# Mutating a nanobody against enoyl-CoA hydratase

The target is an enoyl-CoA hydratase from Bacillota.

Target sequence: MIKQISYDDIRVGDSAIMNKRISVKDVESFAEILNDKDSFHVDEEVARKSIFGKRVCHGMHIASYISEVTGKELPGFGTIYLNQTLNFKTPVYLNSNITIEVKVLEKLPRRKLRMLTVIKDEDENLVLDGEAIVKVSK

Starting nanobody, numbered sequentially rather than by an antibody scheme: QVQLQESGGGLVQAGGSLRLSCAASGTILSKSPTGWYRQAPGKEREFVATIFPSGSTAYADSVKGRFTISRDNAKNTVYLQMNSLKPEDTAVYYCAVVEPDDYLPAYWGQGTQVTVSS

Backbone model:
């Protein structure tokens, strides 16, 4: 079902949650788009020498799932992304599960929302947080 | 100046336990990722475990389930609890710290010897 929630039906405090498993293929696909061949995201020996010890997902790849939640769940289809702040806290290892949550903090003029955006890992550690400004389609 | 002091190594029979400590001065361990590495004779140094400022941890597959990394912020000390020790765990164990917001270890301790007899 395609969700498309009108601005008038949205309330401060409304939230949406999405769960994702981040596969090796997902990370390698993202790295290919970036032409990333040698980093601790793709090269096991580079990763082993780092403090991460094993390959970790690109932070911006993980953050991109915020856009999936806003585009599919809240507000849903037709949402226009205007601004995003990001604070990276904990690395995400390959084959990990994450939970993405968005929550309406404030309704702004011209059908805009300020939203809290948070990603946690399966142990409830904060992966990243920040805020988004989006425009609702209707 | 950053200084790291490992302690707690020694000789132990297979199946036994040891707890390593890494006390730091000149840096705050709760602000930076801190890791344990080990080097067996004739081998390259390898990753063992890391604890992040958030408290999240990561382990090499060979030690997962047997070793636990932890941090005492009040003592500015990181620990490695090593249970169910095997002869292949024999190595010099080093603790390491990165500069804040970095990913390669910049400061190393002197190392502590762990020897596991069969």
């Amino acid at each position: 079902m395609i969700k498309q929630i009108s601005y008038d039906d949205i309330r401060v405090g409304d939230s949406a949650i999405m769960n994702k498993r981040i596969s090796v293929k997902d990370v390698e696909s993202f790295a290919e788009i970036l032409n990333d061949k040698d980093s601790f995201h793709v090269d096991e020996e580079v990763a082993r020498k780092s403090i991460f010890g094993k390959r970790v997902c690109h932070g911006m790849h993980i953050a991109s799932y915020i856009s999936e939640v806003t585009g599919k769940e809240l507000p849903g289809f037709g949402t226009i992304y205007l601004n995003q702040t990001l604070n990276f806290k904990t690395p995400v290892y390959l084959n990990s599960n994450i939970t993405i949550e968005v929550k309406v903090l404030e309704k702004l003029p011209r059908r805009k929302l300020r939203m809290l955006t948070v990603i946690k890992d399966e142990d409830e550690n904060l992966v990243l947080d920040g805020e988004a400004i989006v425009k609702v389609s209707k | 100046q950053v200084q790291l002091q490992e302690s707690g190594g020694g000789l132990v029979q297979a199946g036994g336990s040891l707890r390593l400590s890494c006390a730091a001065s000149g840096t705050i361990l709760s602000k930076s990722p801190t890791g344990w590495y080990r080097q067996a004779p004739g081998k390259e140094r390898e990753f063992v475990a890391t604890i992040f400022p958030s408290g999240s941890t990561a382990y090499a597959d060979s030690v997962k389930g047997r070793f636990t990394i932890s941090r005492d912020n009040a003592k500015n000390t990181v620990y490695l609890q090593m249970n169910s020790l095997k002869p292949e765990d024999t190595a010099v164990y080093y603790c390491a710290v990165v500069e804040p917001d970095d990913y390669l270890p910049a400061y190393w301790g002197q190392g502590t010897q762990v020897t596991v007899s069969s």

All structures and outcomes here are computed predictions that no experiment has checked.

## Round 1: Y59R and V98T

With Y59R in CDR2 and V98T in CDR3, the nanobody ranks about the same as the starting design. Position 59 hydrogen-bonds to target K54 through its backbone, which arginine can do just as tyrosine does. Threonine is close to valine in shape and still rests against target I51. The starting design remains the running best.

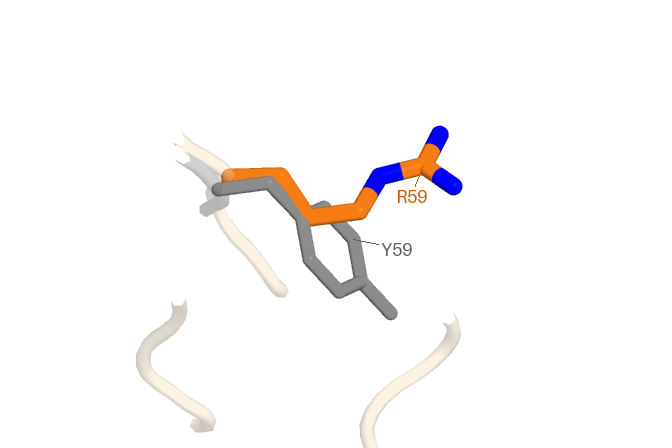
Y59R, with no target residue near enough to draw; close-ups show old side chains in gray, new ones in orange and target residues in blue. Each close-up shows one of several predicted models, with close polar atoms joined by dashes; the text follows the consensus of the predictions, so the two can differ.

## Round 2: S54T and S56G

Together, the CDR2 mutations S54T and S56G are predicted to improve binding. Threonine keeps serine's hydrogen bond to target T90 and, with an extra methyl group, now also leans on target K89. Position 56 only grazes the target before and after, though glycine could let the loop bend more easily. Either mutation might be responsible, and both enter the running best.

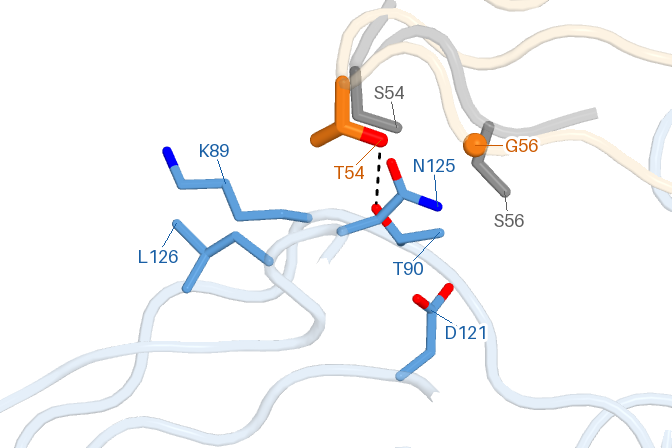
S54T and S56G, with target K89, T90, D121, N125 and L126.

## Round 3: P33A

P33A, in CDR1, leaves predicted binding essentially unchanged. Alanine touches target I51 as proline did, suggesting that a small nonpolar side chain is enough here and the ring is dispensable. The running best keeps P33.

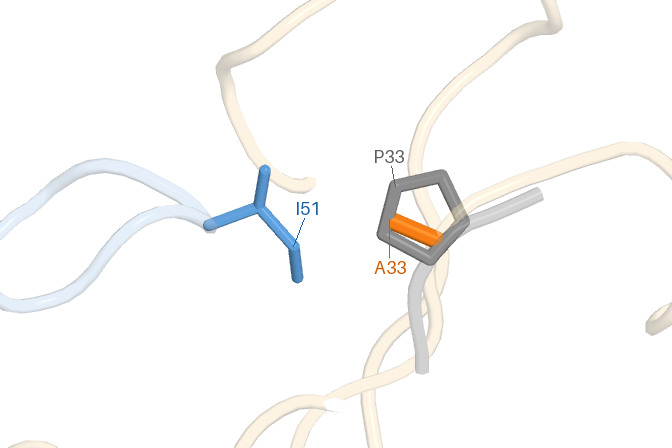
P33A beside target I51.

## Round 4: G55L

The CDR2 mutation G55L ranks level with the running best. Leucine is much larger than glycine, yet it too only brushes target N125, so the added bulk seems to find little to hold. Nanobody P105 gains a contact with target S50, to no evident benefit. G55 stays.

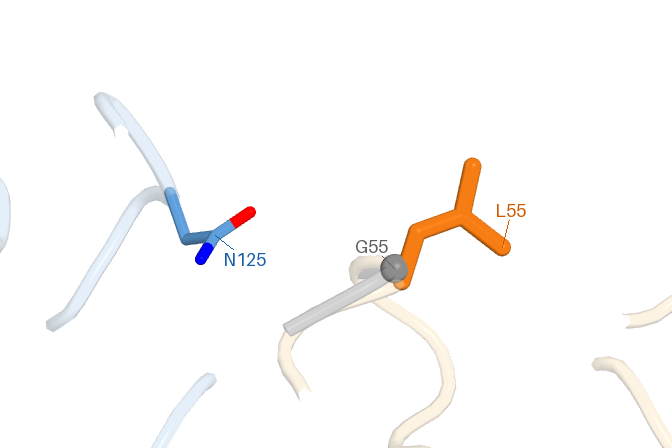
G55L near target N125.

## Round 5: Y59Q and A96L

Pairing Y59Q in CDR2 with A96L in CDR3 is expected to reduce affinity. The contacts do not explain why. Glutamine preserves the backbone hydrogen bond to target K54, leucine meets target I51 where alanine hardly reached it, and nanobody Y37 gains a hydrogen bond to the backbone of target R48. Neither mutation is kept.

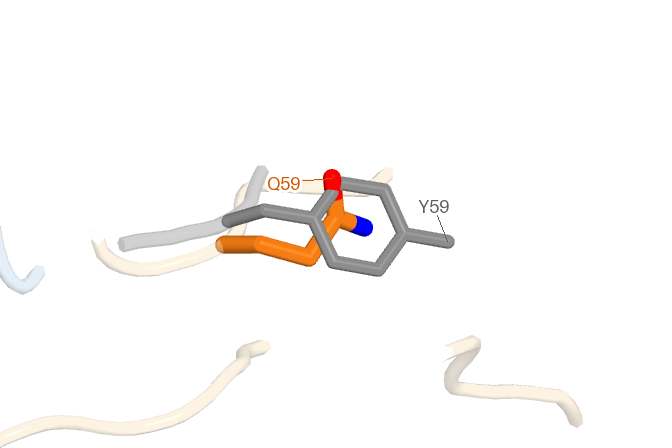
Y59Q, with no target residue close enough to show.

## Round 6: T50E and G56M

T50E and G56M, both in CDR2, make the nanobody far less likely to bind, by the model. T50 sat against target I51 and hydrogen-bonded to its backbone, while G56 skimmed target T90 and N125. The variant cannot be placed reliably, so its contacts are unknown. A charge beside nonpolar I51 could be costly, as could a long side chain at 56. Both mutations are dropped.

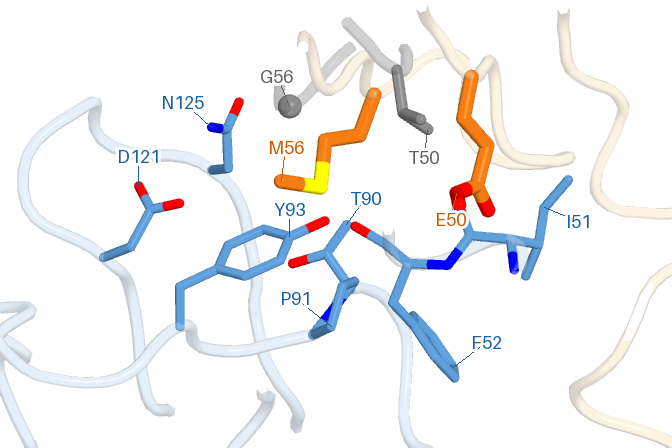
T50E and G56M, with target residues including I51, F52, T90 and N125.

## Round 7: T50I and T54S

A variant carrying T50I and T54S in CDR2 ranks better. Isoleucine gives up the hydrogen bond to the backbone of target I51 but stays against that residue, a plausible hydrophobic match. The restored S54 holds on to both the contact with target K89 and the hydrogen bond to T90.

Elsewhere in the nanobody, Y37 moves its hydrogen bond from the backbone of target S50 to that of I51, F47 meets target K54, and P105 meets target S50. The gain may come from this wider adjustment. The running best now differs from the start by T50I and S56G.

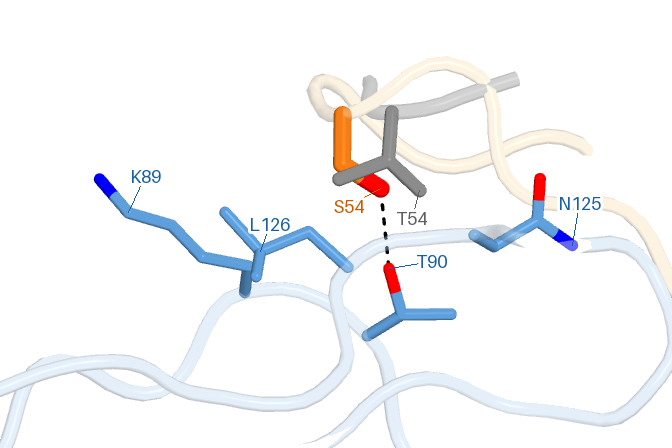
T54S, with target K89, T90, N125 and L126.

## Round 8: S54Q

On its own, S54Q in CDR2 is predicted to impair binding. Glutamine still lies against target K89, but the hydrogen bond to target T90 disappears. Its amide probably reaches too far to replace serine's short hydroxyl side chain. S54 is retained.

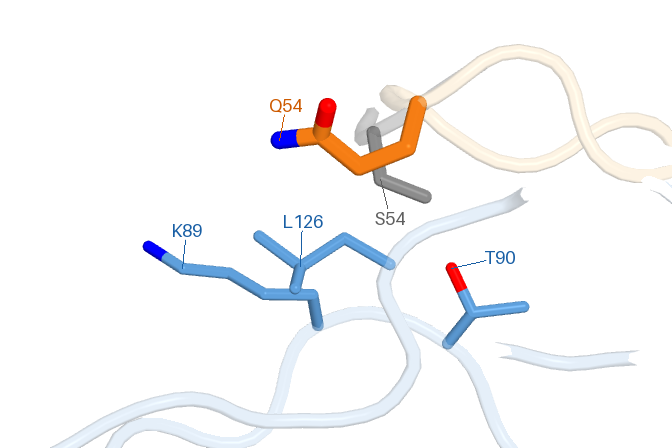
S54Q, with target K89, T90 and L126.

## Round 9: F52Y and P105V

Combining F52Y in CDR2 with P105V in CDR3 is expected to reduce affinity sharply. Tyrosine keeps the ring's contacts with target F52, T90 and P91, and swaps packing against target Y93 for a hydrogen bond. Valine loses proline's hold on target S50 and I51.

Nanobody Y103 also loses its contact with target F40 and its backbone hydrogen bond to I51, and nanobody F47 parts from target K54. Proline may have been bracing CDR3, although the tyrosine cannot be ruled out as the cause. The running best is unchanged.

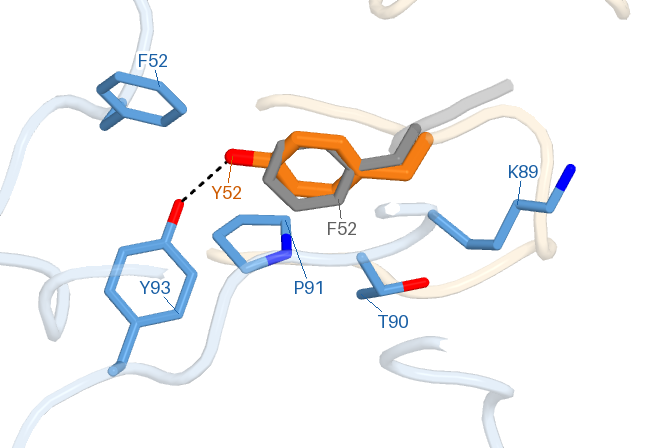
Nanobody F52Y, with target F52, K89, T90, P91 and Y93.

## Round 10: I50L and S54L

With I50L and S54L in CDR2, the design ranks far worse. L50 still touches target I51 and also reaches target F52. L54 stays against target K89, but its side chain cannot hydrogen-bond to T90. That loss echoes S54Q and probably contributes, while the different branching at 50 may carry its own cost. Both mutations are discarded.

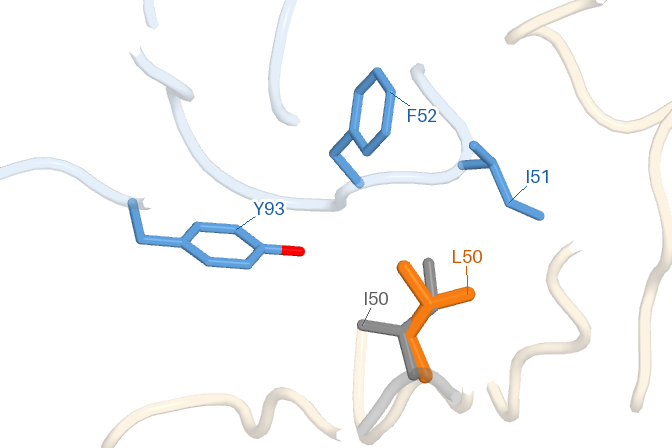
I50L, with target I51, F52 and Y93.

## Round 11: G56Q and V98F

G56Q in CDR2 and V98F in CDR3 are together predicted to impair binding severely. Where glycine made only glancing contact, glutamine presses against target T90 and hydrogen-bonds to the backbone of P91. Phenylalanine, like valine, meets target I51.

However, the nanobody shifts on the target. Its E44 gains a salt bridge to target K49 and its Y103 settles against I51, but its K64 approaches the like-charged target K54. Nanobody R45, F47 and S54 lose interactions with target R48, K54 and K89, respectively. Extra bulk at either site may force the move, and neither mutation is kept.

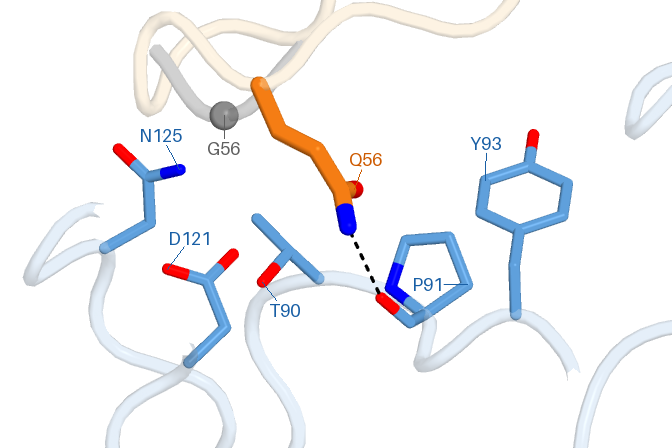
G56Q, with target T90, P91, Y93, D121 and N125.

## Round 12: S54G

S54G alone leaves the nanobody much less likely to bind, by the model. Without a side chain, this CDR2 position loses its contact with target K89 and its hydrogen bond to T90. The backbone bond from nanobody Y59 to target K54 goes too, suggesting that serine helps seat the whole loop. The running best keeps S54.

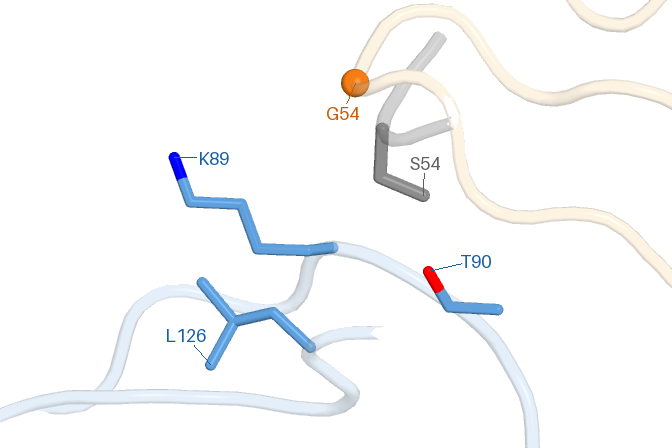
S54G, with target K89, T90 and L126.

## Round 13: F52R and Y103W

The pair F52R in CDR2 and Y103W in CDR3 ranks far worse. Nanobody F52 covered target F52, T90, P91 and Y93, while Y103 lay against target F40 and F52 and bonded backbone to backbone with I51. The model finds no dependable placement for the variant. Arginine may suit that ring-rich patch poorly, or tryptophan may be too large. Neither carries forward.

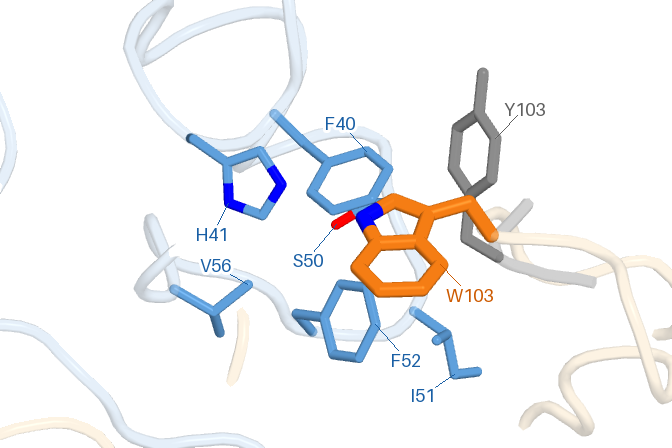
Y103W laid onto the earlier design's pose, with target residues including F40, I51 and F52.

## Round 14: I50T and V98A

Introducing I50T in CDR2 and V98A in CDR3 is expected to reduce affinity. T50 regains its hydrogen bond to the backbone of target I51, and nanobody Y37 returns to the backbone of target S50, undoing the switch from round 7. A98 makes no lasting contact, and nanobody P105 slips off I51 as well. Thinner nonpolar cover around I51 is a likely cause. I50 and V98 stay.

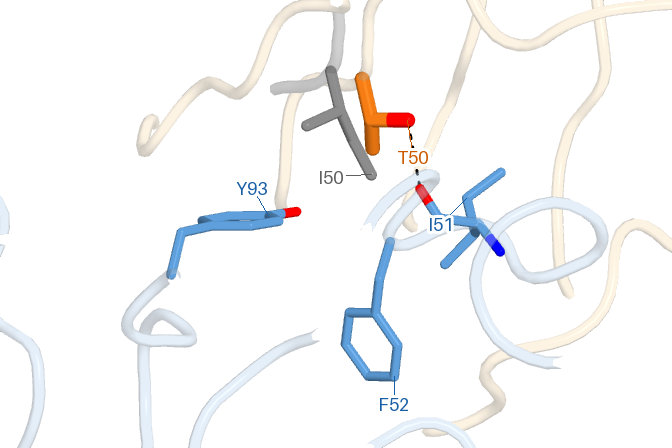
I50T, with target I51, F52 and Y93.

## Round 15: F52N and Y103E

F52N in CDR2 with Y103E in CDR3 makes binding far less likely, by the model. The aromatic rings that met target F40, F52 and P91 give way to smaller polar groups, and no trustworthy arrangement of the complex emerges. As in round 13, at least one of the original residues seems important, but changing both hides which. The running best stands.

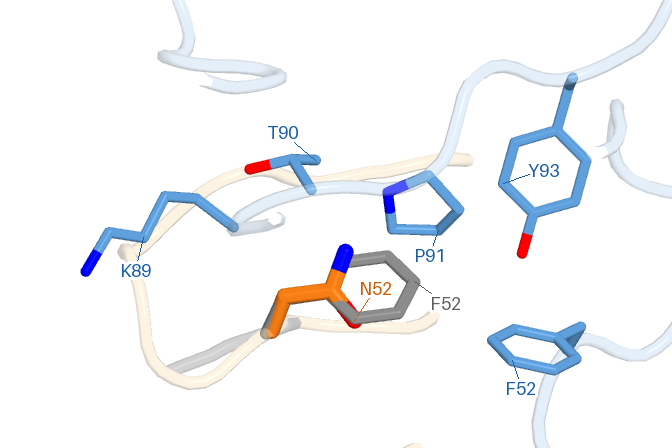
Nanobody F52N laid onto the earlier design's pose, with target F52, K89, T90, P91 and Y93.

## Round 16: T57Y

The CDR2 mutation T57Y is expected to enhance affinity. Threonine scarcely reached target N125, whereas tyrosine lies along both D123 and N125, and its backbone hydrogen-bonds to N125. The broad ring with its polar tip appears to extend the interface onto this polar loop. T57Y joins the running best.

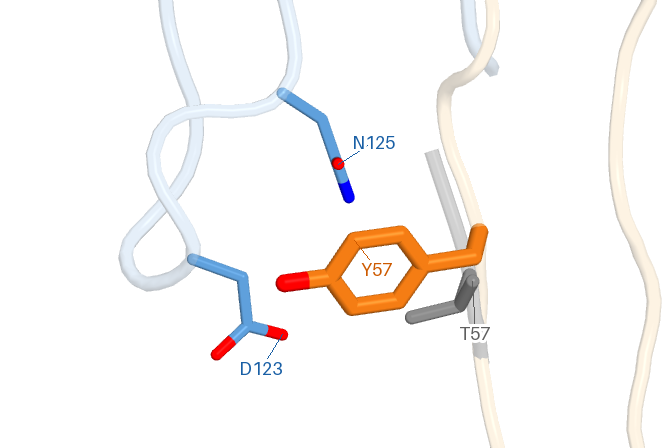
T57Y, with target D123 and N125.

## The final design: T50I, S56G and T57Y

The best design overall carries T50I, S56G and T57Y, all in CDR2. It ranks far better than the start, and the model is confident about its interface.

Final sequence: QVQLQESGGGLVQAGGSLRLSCAASGTILSKSPTGWYRQAPGKEREFVAIIFPSGGYAYADSVKGRFTISRDNAKNTVYLQMNSLKPEDTAVYYCAVVEPDDYLPAYWGQGTQVTVSS

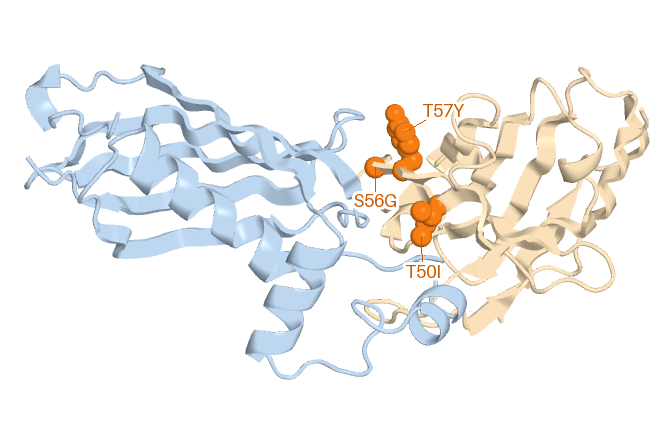
The whole final complex, with the target in pale blue, the nanobody in pale orange and side chains that differ from the start as orange spheres.

## What this target wants from a binder

The predictions favor a snug nonpolar surround for target I51, supplied by nanobody P33, I50, V98 and P105, with Y37 and the backbone of Y103 hydrogen-bonding to its main chain. Alanine serves equally well at 33. The favored designs also keep aromatic rings at nanobody positions 47, 52 and 103, against the target surface formed by F40, F52 and P91.

Along CDR2, the model prefers a short hydroxyl side chain at 54 to bond with target T90, and tyrosine at 57 to reach target D123 and N125. These preferences have the clearest support, because single mutations isolate them. Isoleucine at 50 and glycine at 56 each arrived with another mutation, so their individual worth is less certain. Position 55 tolerates leucine, and position 59 holds target K54 through its backbone.

The predictions argue against removing the hydroxyl at 54. More tentatively, from paired mutations, they disfavor a charge at 50, long side chains at 56, a much larger or smaller residue at 98, and replacing nanobody F52, Y103 or P105. Extra contacts alone are a poor guide, since several variants gain them and still rank worse.